# Antibody substitutions against a Clostridium DUF3783 protein

The target was a DUF3783 domain-containing protein from Clostridium.

Target sequence: MLENDKMILIYGLNEQESNAFKKIASEYNLPKHKIIKNDMGKMTIRDILDGLNLEVFNVDLPEEKIILFNNFTDEQLKYTINLIRETFDFSPILAVITPTSIEWTFENLLEHLIEEREWFKKQKNK

Starting antibody Fv, numbered sequentially along each chain: VH: QVELVQSGAEVKKPGESLKISCKGSGYAFDIYYLGWVRQAPGKGLEWMGIIDPGESVARYSPSFQGQVTISADKSISTAYLQWSSLKASDTAMYYCATFWMIDGAFIYWGQGTLVTVSS VL: DIALTQPASVSGSPGQSITISCTGTSSDVEDYDGFSWYQQHPGKAPKLMIYDDSIRHSGVSNRFSGSKSGNTASLTISGLQAEDEADYYCSSFFFSLSRVVFGGGTKLTVL

All structures and outcomes here were predicted by computer, and none was measured in a laboratory.

## Heavy-chain A28D and light-chain I55M

The first mutant, heavy-chain A28D with light-chain I55M, was a poorer predicted binder than the starting parent sequence. Ala28 had rested against target Leu77 and Lys78, while Ile55 had only grazed target Pro99 and Thr100. The mutant could not be placed reliably, so we can only infer that a charge beside the leucine was unwelcome.

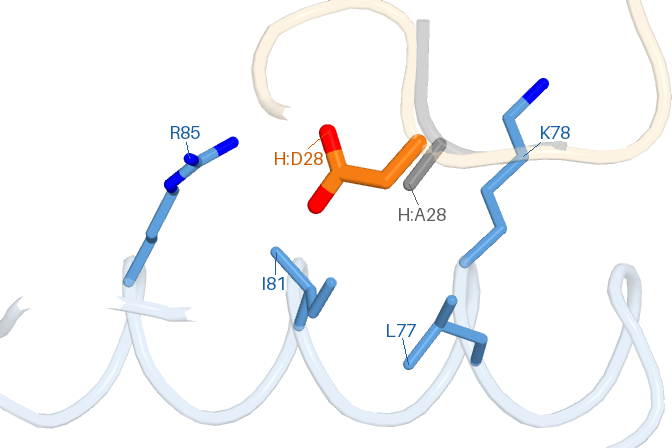
Heavy-chain A28D laid onto the parent's pose near target Leu77, Lys78, Ile81 and Arg85, with the old side chain gray, the new one orange and target residues blue. These views use one predicted model apiece and draw its polar contacts as dashes; the text counts only contacts that most of the models share.

## Heavy-chain I31L and Y32R

Heavy-chain I31L and Y32R together were expected to hurt. Ile31 had met target Leu77, Ile81 and Leu94, and Tyr32 had met target Leu77 and Val96. Notice how hydrophobic those partners were. Arginine plausibly suited them poorly, although no trustworthy complex emerged to show it.

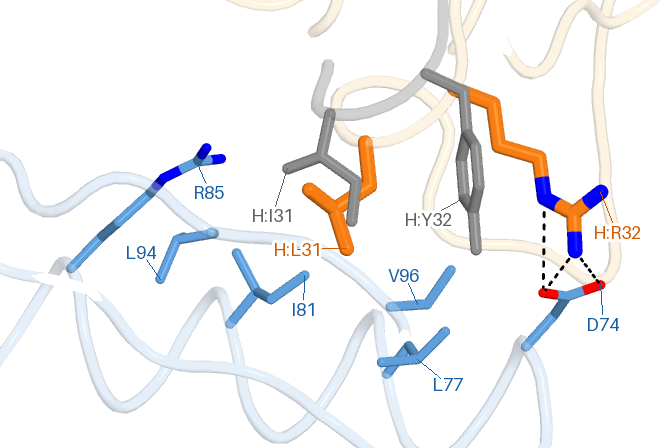
Heavy-chain I31L and Y32R beside target Leu77, Ile81, Leu94 and Val96.

## Heavy-chain R59Q and D103P

Pairing heavy-chain R59Q with D103P was predicted to be deleterious. Arg59 had hydrogen-bonded to the backbone of target Trp119, and Asp103 to target Thr98 and Thr100. The new arrangement was uncertain, but proline has no polar side chain to offer those threonines, and it may also have distorted the antibody's loop.

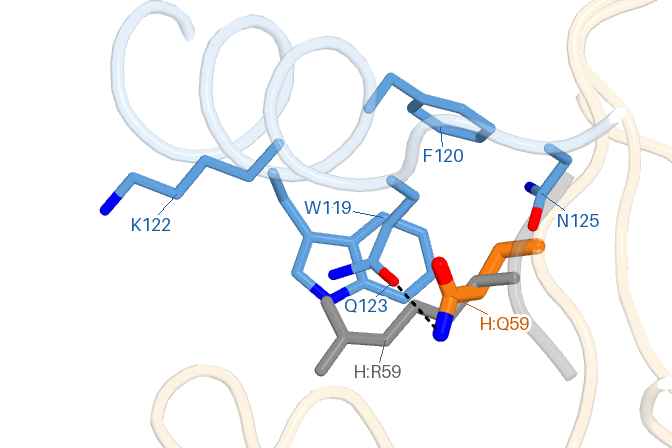
Heavy-chain R59Q with target Trp119, Phe120, Lys122 and Gln123.

## Heavy-chain D52F and R59K

The mutant carrying heavy-chain D52F and R59K came out behind in the prediction, with its position on the target unresolved. Both original residues had touched target Phe120, and Arg59 had also reached target Trp119, Lys122 and Gln123. An added ring may have crowded this corner, though the lysine could have contributed.

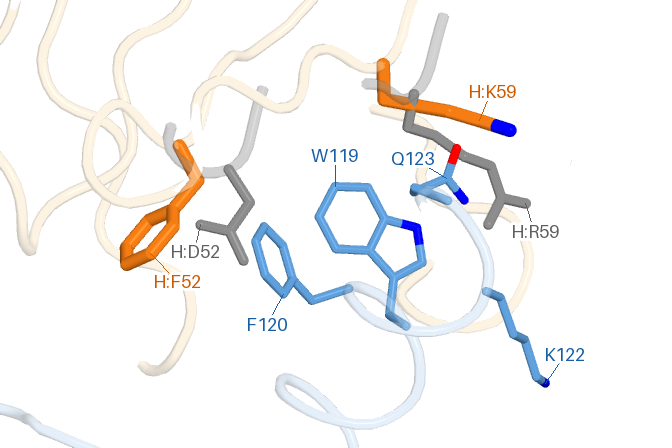
Heavy-chain R59K and D52F near target Trp119, Phe120, Lys122 and Gln123.

## Heavy-chain A58D and M101Y

Heavy-chain A58D with M101Y was predicted to be harmful. Ala58 had been peripheral, whereas Met101 had nestled against target Glu116, Trp119 and Phe120. Methionine can bend to fit around aromatic rings, and a rigid tyrosine perhaps could not. There was no dependable model of the mutant complex to check that against.

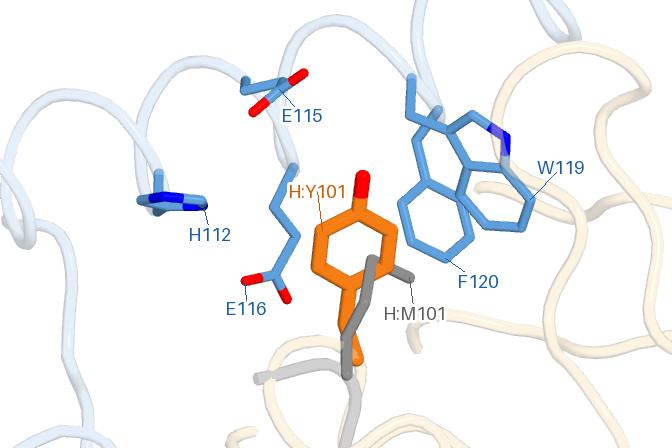
Heavy-chain M101Y among target His112, Glu116, Trp119 and Phe120.

## Light-chain Y51R and F95N

Light-chain Y51R and F95N gave a poorer predicted binder, with no clear docking arrangement. Tyr51 had merely brushed target Pro99 and Thr100. Phe95, however, had lain against target Glu115, Glu116 and Trp119, with a backbone hydrogen bond to that tryptophan. A small, polar asparagine probably could not cover the same surface.

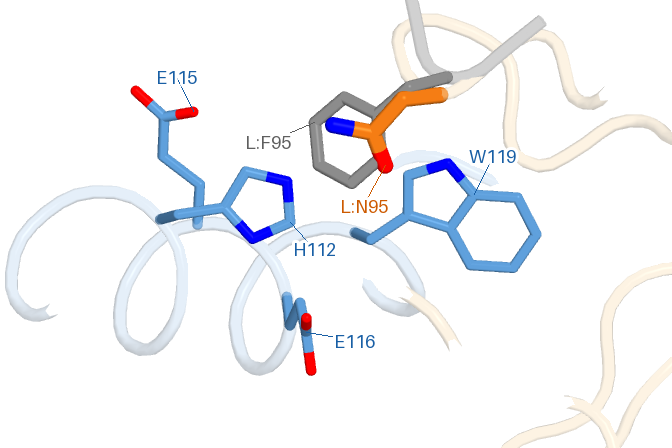
Light-chain F95N laid onto the parent's pose beside target His112, Glu115, Glu116 and Trp119.

## Heavy-chain D30W and M101K

The combination of heavy-chain D30W and M101K was expected to hurt. Tryptophan removed the charge behind Asp30's salt bridge to target Arg85, and lysine put a charge where Met101 had met target Trp119 and Phe120. Either could have been costly, and the mutant's placement was too uncertain to say more.

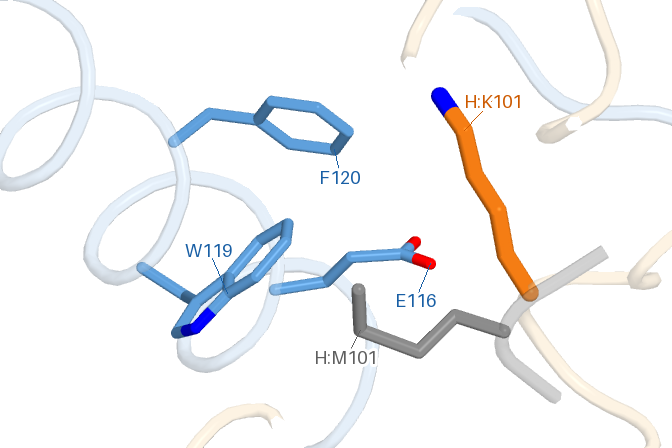
Heavy-chain M101K with target Glu116, Trp119 and Phe120.

## Heavy-chain R59A and light-chain I55L

Heavy-chain R59A with light-chain I55L was predicted to be neutral, so the starting design remained the parent sequence. Ala59 still touched target Trp119 and Gln123, but the arginine's hydrogen bond disappeared, as did the backbone bond between light-chain Phe95 and target Trp119.

Meanwhile, light-chain Leu55 and Tyr51 settled against target Pro99, and heavy-chain Ile50 reached target Trp119. These gains may have offset the losses. In this pairing, at least, the arginine was dispensable.

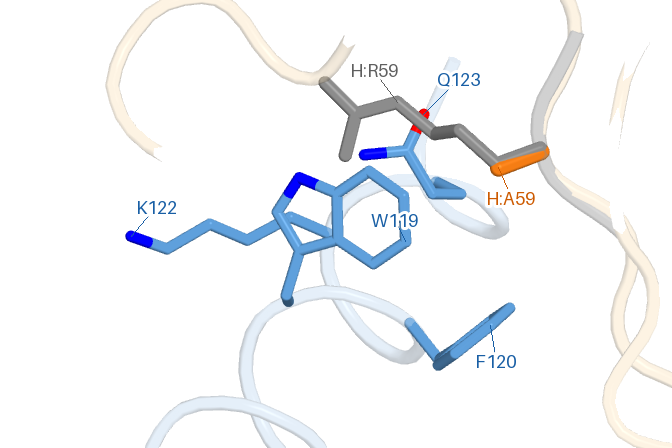
Heavy-chain R59A beside target Trp119, Phe120, Lys122 and Gln123.

## Heavy-chain A28F and light-chain S98G

Heavy-chain A28F with light-chain S98G was a far better predicted binder. Where Ala28 had touched target Leu77 and Lys78, Phe28 lay against target Lys78 and Ile81. A broad nonpolar ring plausibly suited the isoleucine and the lysine's hydrocarbon stem, which would also fit the earlier setback with aspartate.

Gly98 gave up most of the serine's contact with target Trp119, but heavy-chain Ile50 reached that residue, and heavy-chain Tyr60 and Gln65 engaged target Gln123. Neither substitution was tested alone, and both entered the parent sequence.

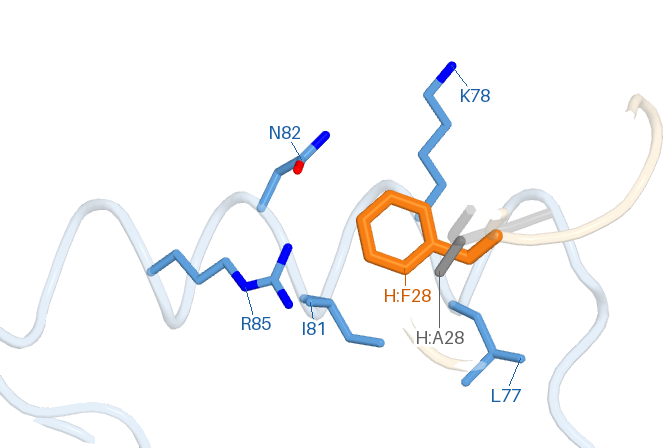
Heavy-chain A28F with target Leu77, Lys78, Ile81 and Arg85.

## Heavy-chain M101E and light-chain F95Y

Against this new parent sequence, heavy-chain M101E with light-chain F95Y came out far behind in the prediction. Both original residues had contacted target Glu116 and Trp119. No convincing complex was found, but repulsion between the new glutamate and target Glu116 was a reasonable suspect. The tyrosine's extra hydroxyl may also have mattered.

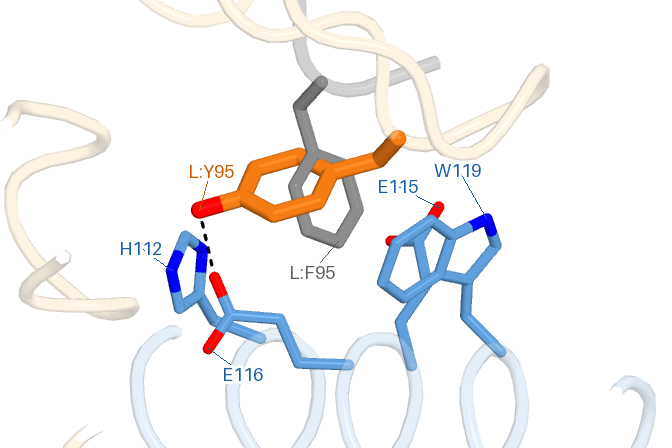
Light-chain F95Y near target His112, Glu115, Glu116 and Trp119.

## Heavy-chain I102V and light-chain F95K

Heavy-chain I102V with light-chain F95K was predicted to be strongly deleterious. Val102 kept the isoleucine's contacts with target Thr100, Ser101 and Trp104 but lost target His112. Lys95 formed a salt bridge to target Glu115 and a hydrogen bond to target His112.

Those bonds sound attractive, but the lysine no longer lay against target Glu116 and Trp119 as Phe95 had, although the backbone bond survived. The aromatic coverage was apparently worth more.

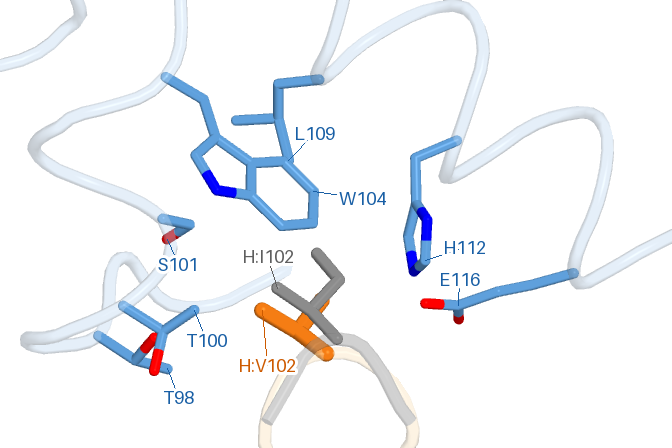
Heavy-chain I102V among target Thr100, Ser101, Trp104 and His112.

## Heavy-chain W100L and I102V

Heavy-chain W100L with I102V came out far ahead in the prediction and became the parent sequence. Trp100 had rested on target Thr98, whereas Leu100 only skimmed target Val96 and Thr98. Val102 kept just target Trp104. Heavy-chain Tyr27 gained a hydrogen bond to target Asp74 and contact with target Leu77 and Lys78, while heavy-chain Phe28 and Tyr32 lost contacts.

Smaller side chains may have let the antibody settle differently, but the contacts did not explain so large a gain. Since I102V was accommodated here, light-chain F95K became the likelier culprit in the previous mutant.

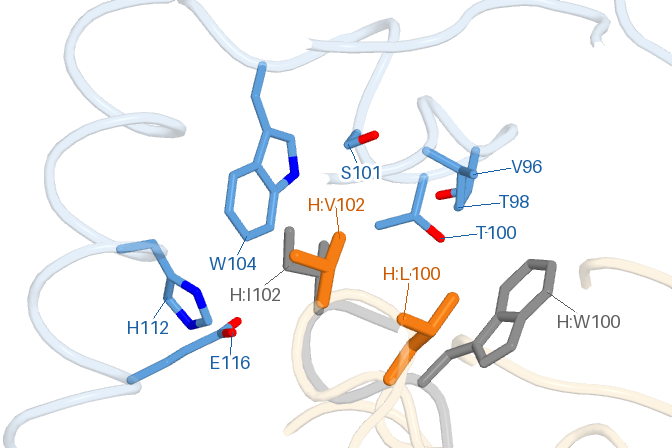
Heavy-chain I102V and W100L with target Val96, Thr98, Trp104 and His112.

## Heavy-chain D30E and I107G

Heavy-chain D30E and I107G were predicted to be beneficial, and both were carried forward. Glu30 preserved the salt bridge to target Arg85 while losing the aspartate's contact with target Ile81. Position 107 made no lasting contact before or after.

Heavy-chain Phe28 returned to target Lys78 and Ile81, heavy-chain Gln1 gained a backbone hydrogen bond to target Asp74, and heavy-chain Tyr27 surrendered its recent gains. The longer acid or a more flexible loop could have allowed this shift.

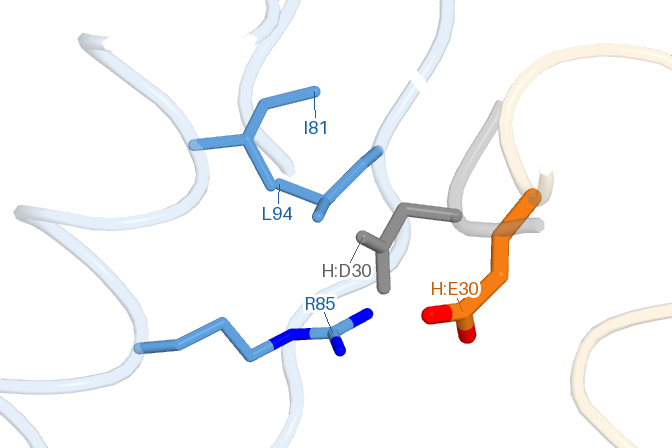
Heavy-chain D30E beside target Ile81, Arg85 and Leu94.

## Heavy-chain D52F and M101K

Heavy-chain D52F with M101K was expected to hurt badly, and no reliable binding geometry emerged. Asp52 and Met101 had shared target Phe120, with the methionine also meeting target Glu116 and Trp119. Each substitution had already appeared in a poorer mutant, suggesting that added bulk, a buried charge or both disturbed this patch.

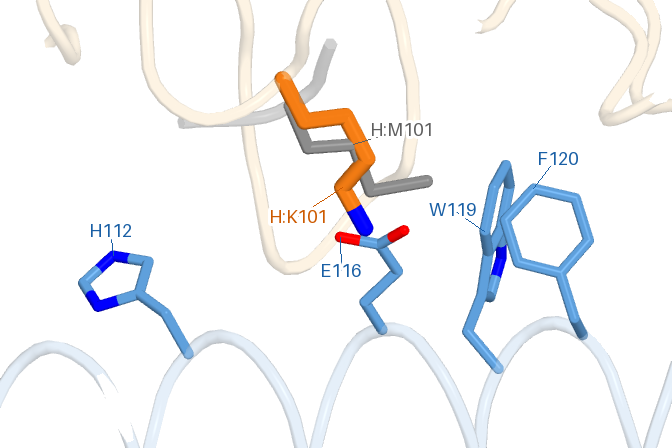
Heavy-chain M101K near target His112, Glu116, Trp119 and Phe120.

## Heavy-chain I31N and A58Y

Heavy-chain I31N and A58Y produced a much poorer predicted binder whose placement was doubtful. Ile31 had sat against target Leu77, Leu94 and Ala95, nonpolar side chains that probably offered asparagine little. Ala58 had scarcely reached target Phe120 and Gln123, though a bulky tyrosine there could have added trouble.

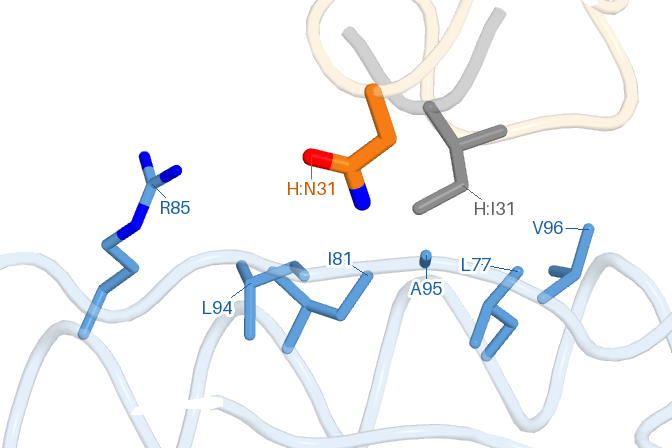
Heavy-chain I31N laid onto the parent's pose near target Leu77, Ile81, Leu94 and Ala95.

## Heavy-chain G26H and M101N

Heavy-chain G26H with M101N was predicted to be very harmful. His26, like the glycine, stayed at the fringe near target Asp74. Asn101 hydrogen-bonded to target His112 and still touched target Glu116, but it let go of target Trp119 and Phe120. Heavy-chain Gln1 and Gln65 also lost contacts. Again, a polar bond seemed a poor exchange for covering aromatic rings.

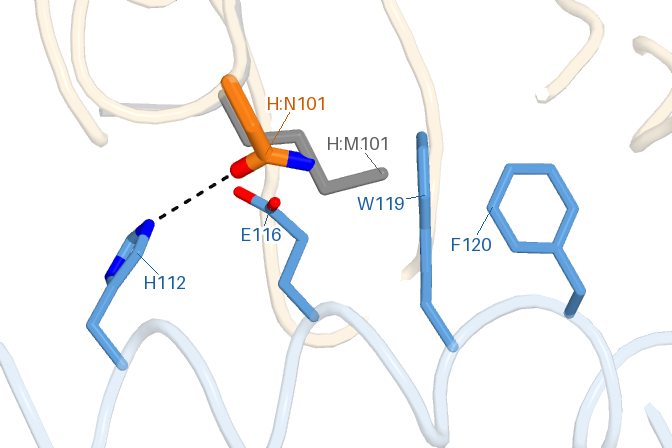
Heavy-chain M101N with target His112, Glu116, Trp119 and Phe120.

## Heavy-chain Y33R and D52W

The mutant with heavy-chain Y33R and D52W fell far behind in the prediction. Arg33 replaced the tyrosine's hydrogen bond to target Glu116 with a salt bridge, and Trp52 added target Arg117 to the existing contact with target Phe120.

Elsewhere, though, heavy-chain Gln1, Ile31 and Ile50 lost their respective interactions with target Asp74, Leu77 and Trp119. Accommodating the new side chains may have displaced the wider interface.

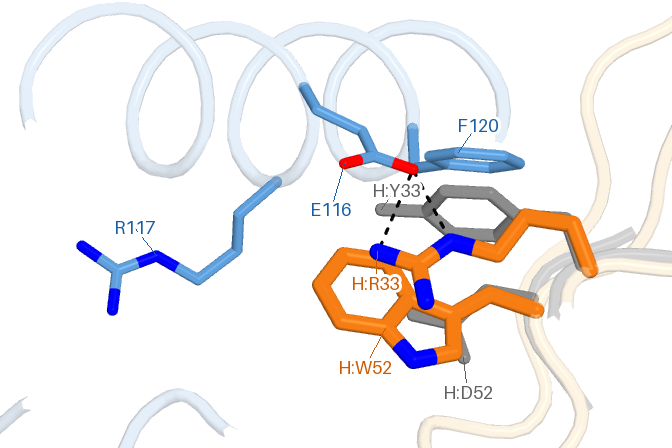
Heavy-chain Y33R and D52W beside target Glu116, Arg117 and Phe120.

## Heavy-chain A28F, D30E, W100L, I102V and I107G with light-chain S98G

The best design overall carried these substitutions. It was a far better predicted binder than the start, and its interface was modelled with confidence.

Final sequence: VH: QVELVQSGAEVKKPGESLKISCKGSGYFFEIYYLGWVRQAPGKGLEWMGIIDPGESVARYSPSFQGQVTISADKSISTAYLQWSSLKASDTAMYYCATFLMVDGAFGYWGQGTLVTVSS VL: DIALTQPASVSGSPGQSITISCTGTSSDVEDYDGFSWYQQHPGKAPKLMIYDDSIRHSGVSNRFSGSKSGNTASLTISGLQAEDEADYYCSSFFFSLGRVVFGGGTKLTVL

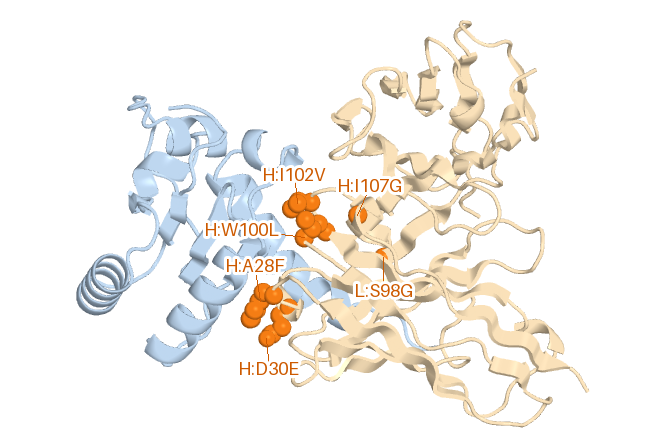
The whole final complex, with the target pale blue, the antibody pale orange and side chains that differ from the start as orange spheres.

So what did this target want? Around target Trp119 and Phe120, the predictions favored nonpolar coverage from heavy-chain Met101 and light-chain Phe95, supported by heavy-chain Ile50 and Val57 and light-chain Phe93. They also favored keeping heavy-chain Tyr33 bonded to target Glu116 and a compact residue at heavy-chain position 52.

Around target Leu77, Ile81 and Leu94, they favored hydrophobic heavy-chain Phe28 and Ile31, with an acid at heavy-chain position 30 facing target Arg85. Heavy-chain Asp103 bonded to target Thr98 and Thr100, and modest aliphatic side chains were preferred at heavy-chain positions 100 and 102.

Because substitutions came in pairs, these preferences remained inferences. Still, the predictions argued against charged or strongly polar replacements at heavy-chain positions 28, 31 and 32, and against large rings at heavy-chain position 52. Most consistently, they argued against giving up heavy-chain Met101 or light-chain Phe95, even for a new hydrogen bond or salt bridge.